# Nanobody variants at the active-site face of a cyanobacterial thioredoxin

Target, thioredoxin from Cyanobacteriota: MSTVPYIKDSEFDSILTYEGPVVVDFTAPWCGPCRKISPLMEQLAEDYKDRVQVVKIDIDADKATAKKYTIRSIPAVLIFKGGELVENIVGVAPYEKFTAALEQQLQG

Starting nanobody: QVQLVETGGGLVQPGGSLRLSCTASGFSIIDYMMNWVRQAPGKGLEWLSGIMGEGAYIYYADSVKGRFTISRDNAKNTLYLQMNSLQPDDTAVYFCAKDKNPGGVVLDLEELDIWGQGTQVTVSS

The site on the target comprised the active-site segment (W30 to P33, with R35 and K36), the neighbouring I59, a loop from I71 to P75, and the stretch from V90 to V92. Residues are numbered sequentially along each chain, not by an antibody scheme, and belong to the nanobody unless marked as the target's. All structures and outcomes were computed predictions, with no binding measurements behind them. Each round was compared with the reference, the best design up to that point.

## CDR3 and its surroundings

In round 1, G103→A in CDR3 was inferior by the score. Neither this variant nor the starting design could be placed reliably on the target, so no contact explained the decline.

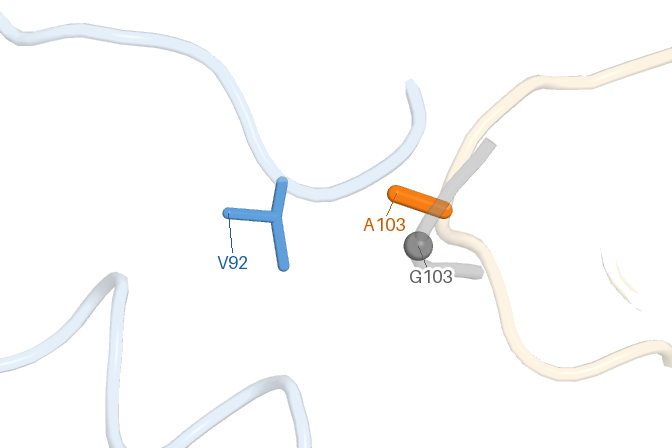
G103→A is shown near target V92, with the old side chain in gray, the new one in orange and the target in blue. Each close-up shows one of several predicted models, with close polar atoms joined by dashes; some don't hold up in repeat predictions, and the text doesn't count them.

Round 2 tried G103→N, which left the score essentially unchanged. N103 lay against target V92 and shared a main-chain hydrogen bond with it, but these contacts brought no advantage, and glycine stayed.

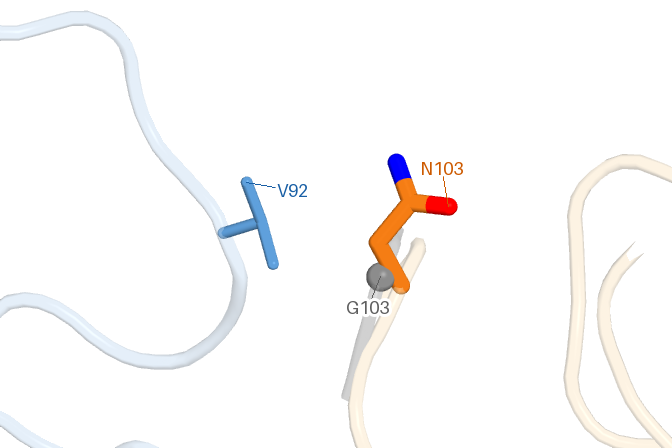
G103→N is shown with target V92.

The predicted effect of G103→Y in round 3 was negative. The binding mode remained unresolved, leaving it unclear whether the ring's bulk or the loss of glycine's flexibility mattered.

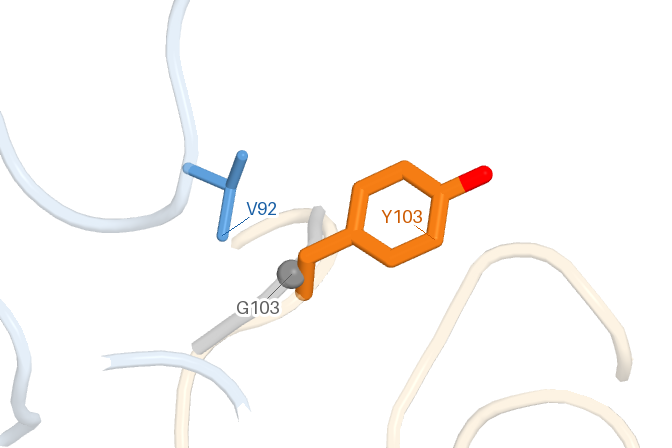
G103→Y is shown with target V92.

Round 4 combined G103→L, G104→E and L107→N, and was inferior by the score. No dependable complex emerged, and the loss could not be assigned to any one mutation.

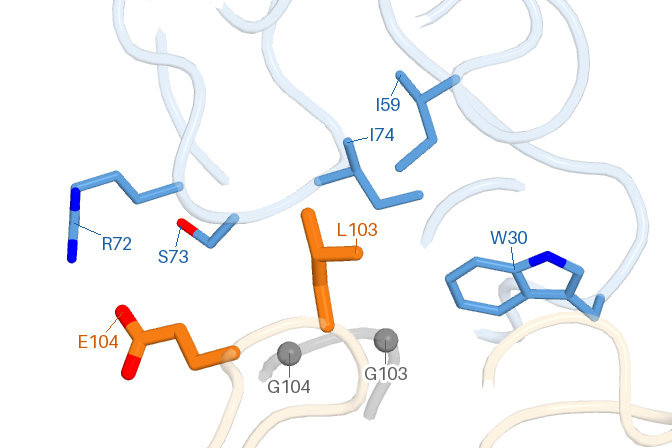
G103→L and G104→E appear with target W30, I59 and R72 to I74, the old binder overlaid on the new pose.

In round 5, N101→Y had a neutral predicted effect. The tyrosine rested on target V90, a reasonable nonpolar partner for its ring, but the mutation was not carried forward.

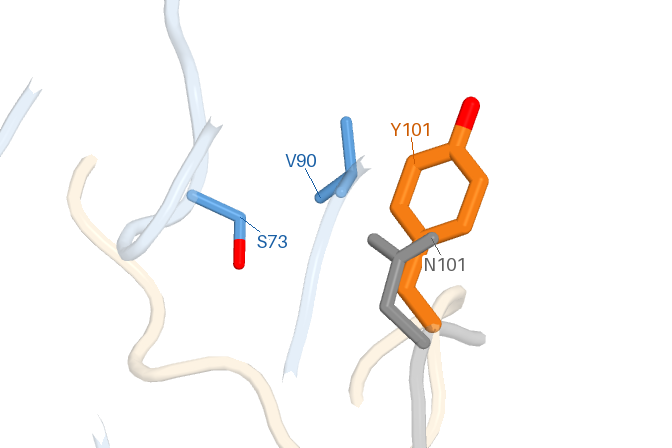
N101→Y is shown with target S73 and V90.

N101→R, in round 6, was inferior by the score. With this long, charged side chain the nanobody's placement was uncertain, so the cause could not be traced.

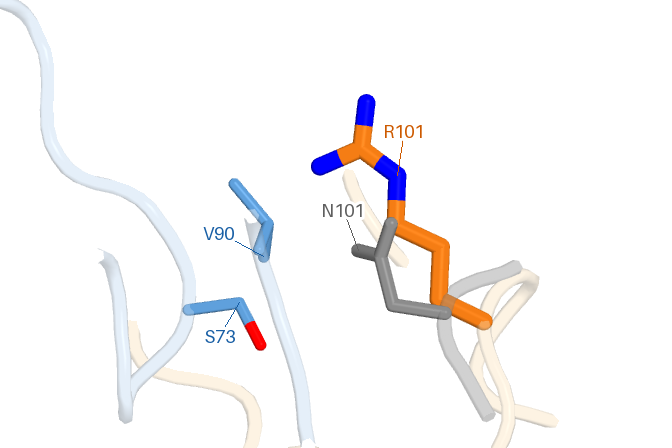
N101→R is shown with target S73 and V90.

Round 7 joined Y59→W in CDR2 to G104→L and E110→M in CDR3, with a negative predicted effect. All three added hydrophobic surface, yet together they produced no well-defined interface.

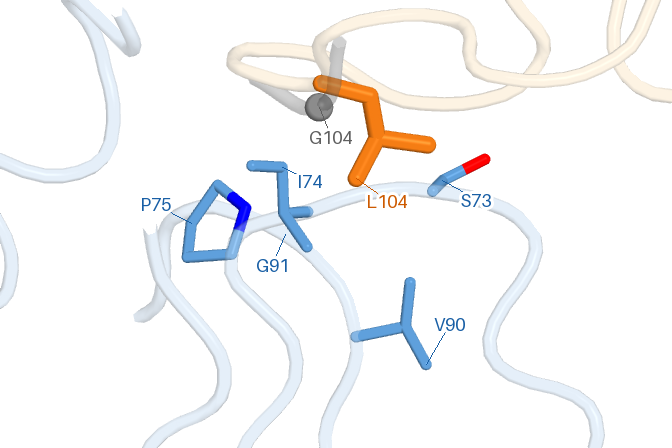
G104→L is shown with target S73 to P75, V90 and G91.

## CDR3 along the target's I71–P75 loop

In round 8, L107→Y was inferior by the score. Exchanging a branched aliphatic side chain for a larger phenolic one gave no interpretable contacts, and the starting design remained the reference.

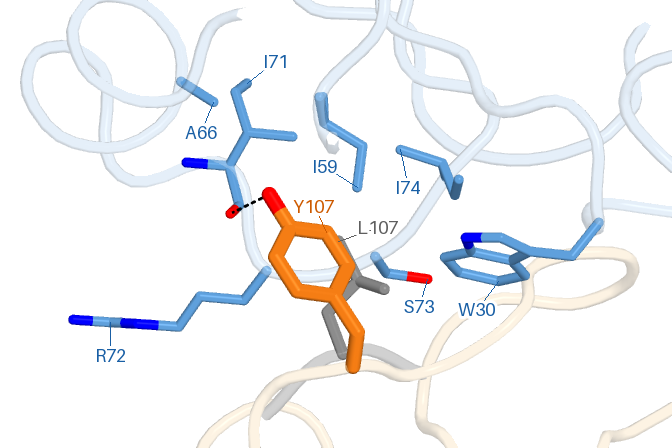
L107→Y is shown with target W30, I59, A66 and I71 to I74.

Round 9 introduced V106→I, and the predicted effect was strongly positive. The nanobody now had a defined position, although I106 itself only grazed target R72 and S73. Such light contact did not explain the gain; the extra carbon may instead have helped CDR3 hold a suitable shape. This variant became the reference.

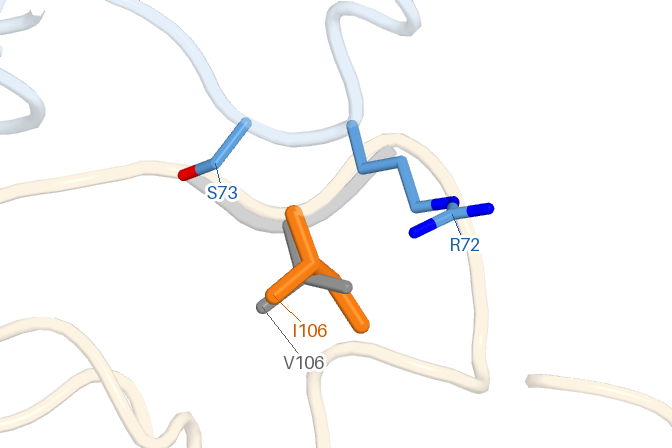
V106→I is shown with target R72 and S73.

G104→I, in round 10, was far inferior by the score. G104 had skimmed target S73, I74, P75 and G91, whereas the isoleucine variant could no longer be placed reliably. A side chain branched so near the backbone probably did not fit this close approach.

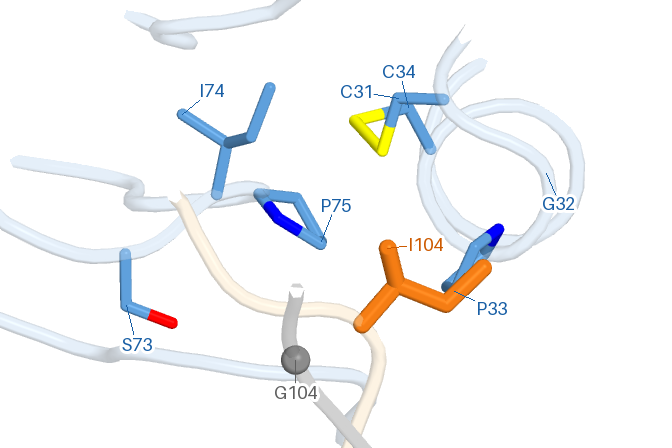
G104→I is overlaid on the earlier design's pose, with target C31 to C34 and S73 to P75.

In round 11, G104→E scored about level with the reference. E104 pressed against target S73 and hydrogen-bonded to it, but N101 lost its packing on target V90, and V105 lost its backbone hydrogen bond to target S73. Gains and losses apparently cancelled, and the mutation was not kept.

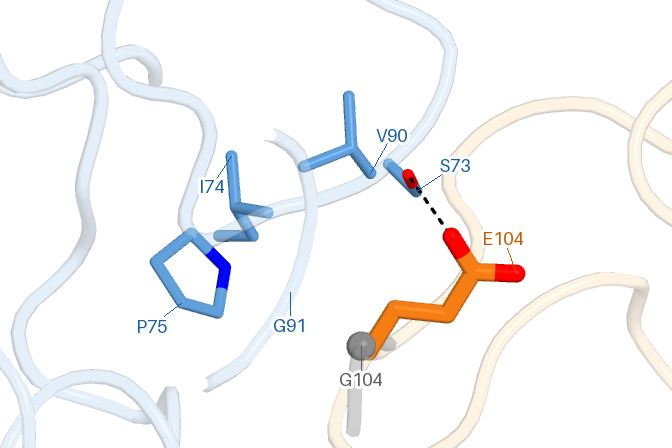
G104→E is shown with target S73 to P75, V90 and G91.

The predicted effect of V105→L in round 12 was negative. Leucine preserved valine's packing against target W30 and P33 and its backbone hydrogen bonds to target S73 and I74, and it also reached target C31. The contacts thus offered no clear cause, though the more compact valine may have fitted with less strain.

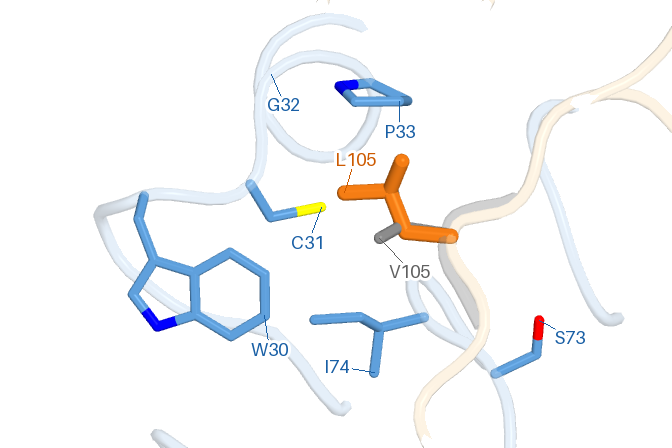
V105→L is shown with target W30 to P33, S73 and I74.

Round 13 tested G104→A, which was superior by the score and entered the reference. Alanine kept glycine's glancing contacts and also brushed target V90. Meanwhile, target S73 gained a hydrogen bond from E111 and lost the one from the V105 backbone. A methyl group may have steadied the loop without crowding the target.

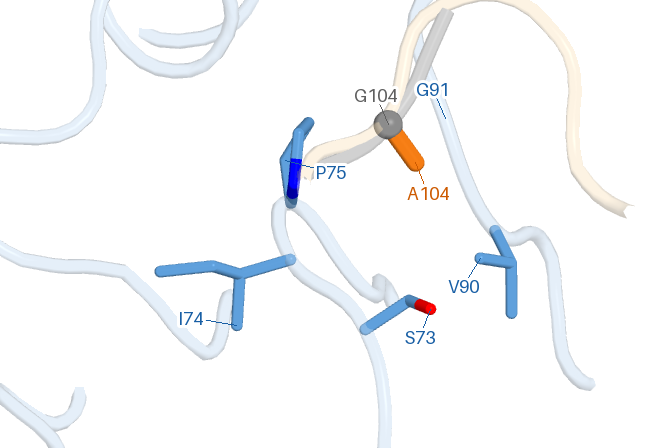
G104→A is shown with target S73 to P75, V90 and G91.

In round 14, G103→S, V105→A and E111→D together had a strongly negative predicted effect. In the reference, G103 and V105 had formed main-chain hydrogen bonds with target V92 and I74, respectively. V105 had also covered target W30 and P33, while E111 engaged target R72 and S73. The variant had no trustworthy binding mode. Shortening two contacting side chains and restricting a glycine position were all plausible causes, but they could not be separated.

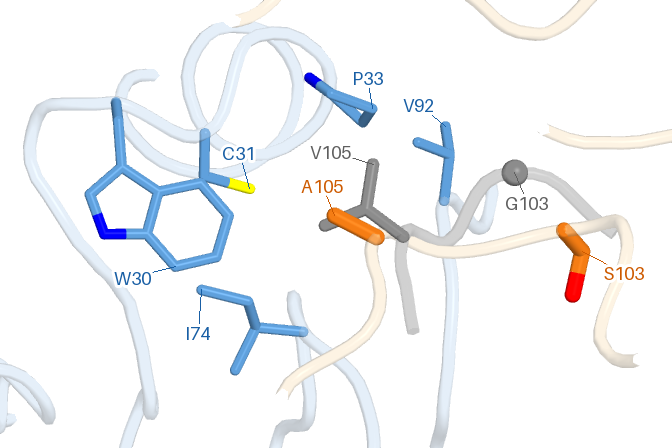
V105→A and G103→S are shown with target W30, C31, P33, I74 and V92.

## The target's active-site helix and V90–V92 stretch

M52→V in CDR2, tested in round 15, was superior by the score and was retained. Valine sat against target P33 as methionine had, and Y59 gained a hydrogen bond to the backbone of target W30. The shorter side chain may have let CDR2 settle closer while still offering the proline ring a nonpolar partner.

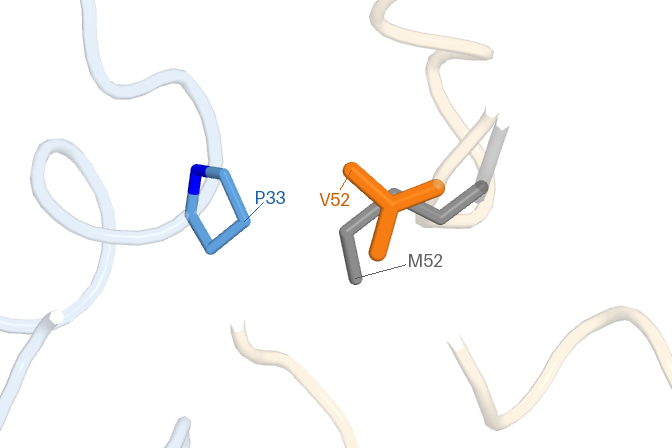
M52→V is shown with target P33.

In round 16, G103→M was far inferior by the score. The glycine had shared a main-chain hydrogen bond with target V92, but with methionine the whole complex became uncertain. This position seemed to suit glycine's flexibility, although the neutral result for asparagine in an earlier background argued against a strict requirement.

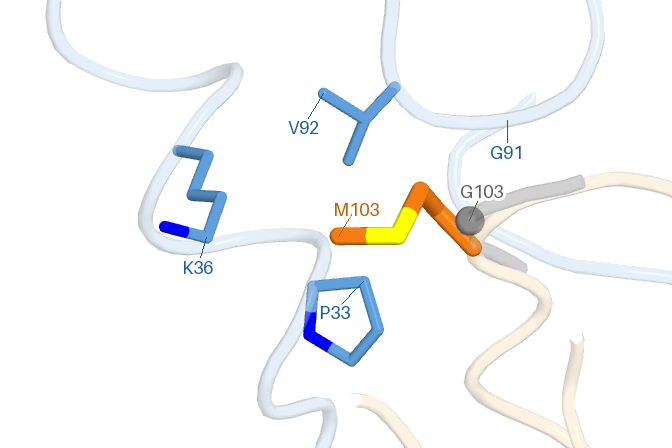
G103→M is overlaid on the earlier design's pose, with target P33, K36, G91 and V92.

Round 17 combined G55→E, D99→A and N101→Y, and the predicted effect was positive. Where G55 had made no lasting contact, E55 formed a salt bridge with target K36. A99 gave up the aspartate's marginal contact with target S73. Y101 lay against target V90, as N101 had, but lacked its hydrogen bond to target S73. Elsewhere, the main-chain bond with target V92 passed from G103 to P102, and E111 gained packing against target S73.

The new charge pair was a plausible contributor, but only N101→Y had been tried alone, with a neutral result in the starting design. All three mutations were carried forward, and the credit belonged to the set.

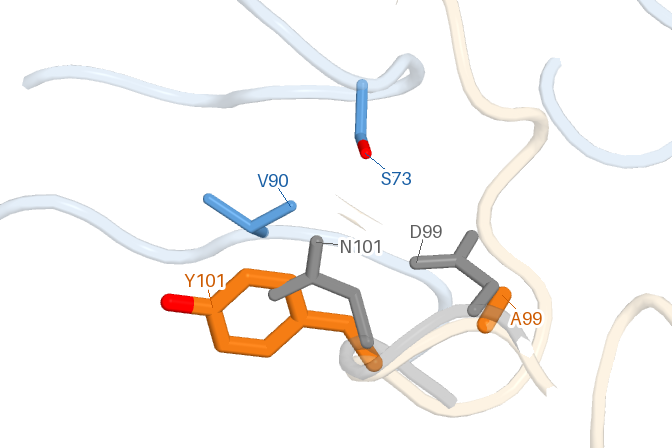
N101→Y and D99→A are shown with target S73 and V90.

A104→H, in round 18, had a strongly negative predicted effect. Histidine replaced alanine's light contacts with packing and a hydrogen bond at target S73, while E111 lost both of those interactions. The main-chain bond with target V92 reverted from P102 to G103. The rigid ring probably displaced its neighbours in a space where the more flexible glutamate had earlier been tolerated.

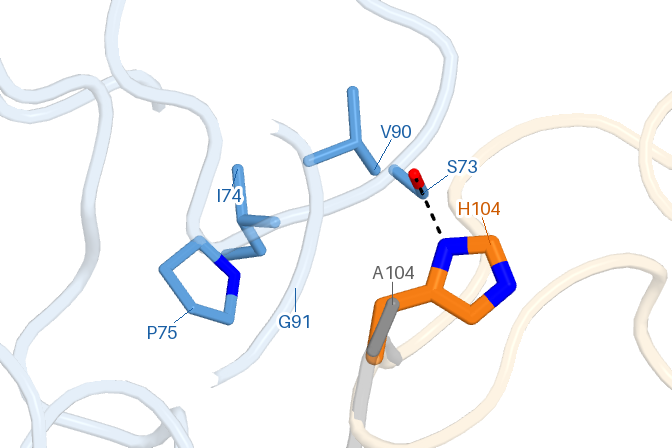
A104→H is shown with target S73 to P75, V90 and G91.

In round 19, P102→G made no appreciable difference to the score. G102 only skirted target V90 to V92, and G103 took over proline's main-chain hydrogen bond with target V92. Survival of that bond may explain the tolerance. The reference kept its proline.

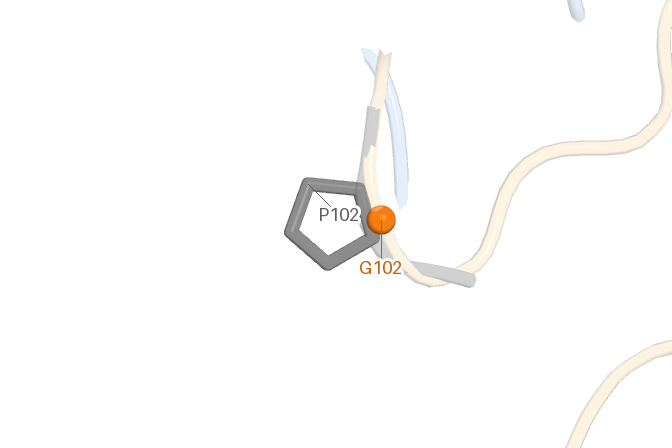
P102→G is shown with no target residue close enough to be drawn.

## The whole interface

The best design was the round 17 variant, carrying M52→V, G55→E, D99→A, N101→Y, G104→A and V106→I. It was far superior to the start by the score, and its interface was predicted with confidence.

Final nanobody: QVQLVETGGGLVQPGGSLRLSCTASGFSIIDYMMNWVRQAPGKGLEWLSGIVGEEAYIYYADSVKGRFTISRDNAKNTLYLQMNSLQPDDTAVYFCAKAKYPGAVILDLEELDIWGQGTQVTVSS

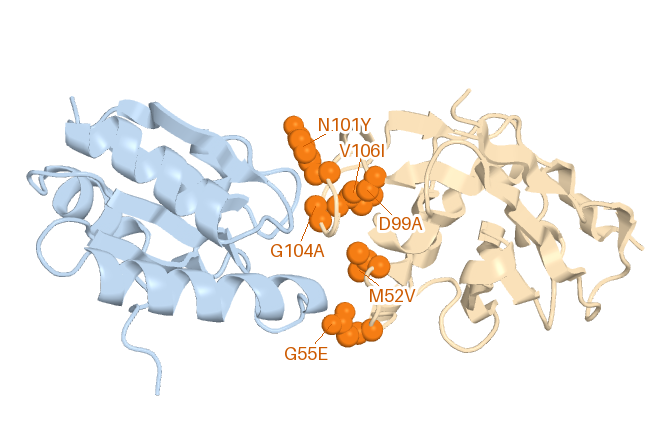
The final complex is shown with the target in pale blue, the binder in pale orange and side chains that differ from the start as orange spheres.

CDR3 carried most of the modelled interface. P102, V105 and L107 made main-chain hydrogen bonds with target V92, I74 and R72, respectively. V105 covered target W30 and P33, L107 lay among target W30, I59 and I71 to I74, and Y101 met target V90. D108, E110 and E111 gathered around target R72, with E110 forming a salt bridge. From CDR2, V52, Y57 and Y59 lined the target's active-site segment, and E55 paired with target K36.

The predictions favored a CDR3 able to lay its backbone against the target, with glycine at 103, alanine at 104, valine at 105 and, most clearly, isoleucine at 106. They also favored the compact valine over methionine at 52, and E55, A99 and Y101 as a group. Leucine was preferred to tyrosine at 107, whereas support for the CDR2 tyrosines and the acidic residues around target R72 came mainly from their contacts. The predictions disfavored isoleucine or histidine at 104, most replacements tried at 103, leucine at 105 and arginine at 101. On this surface, a larger side chain with added contacts did not reliably improve predicted binding.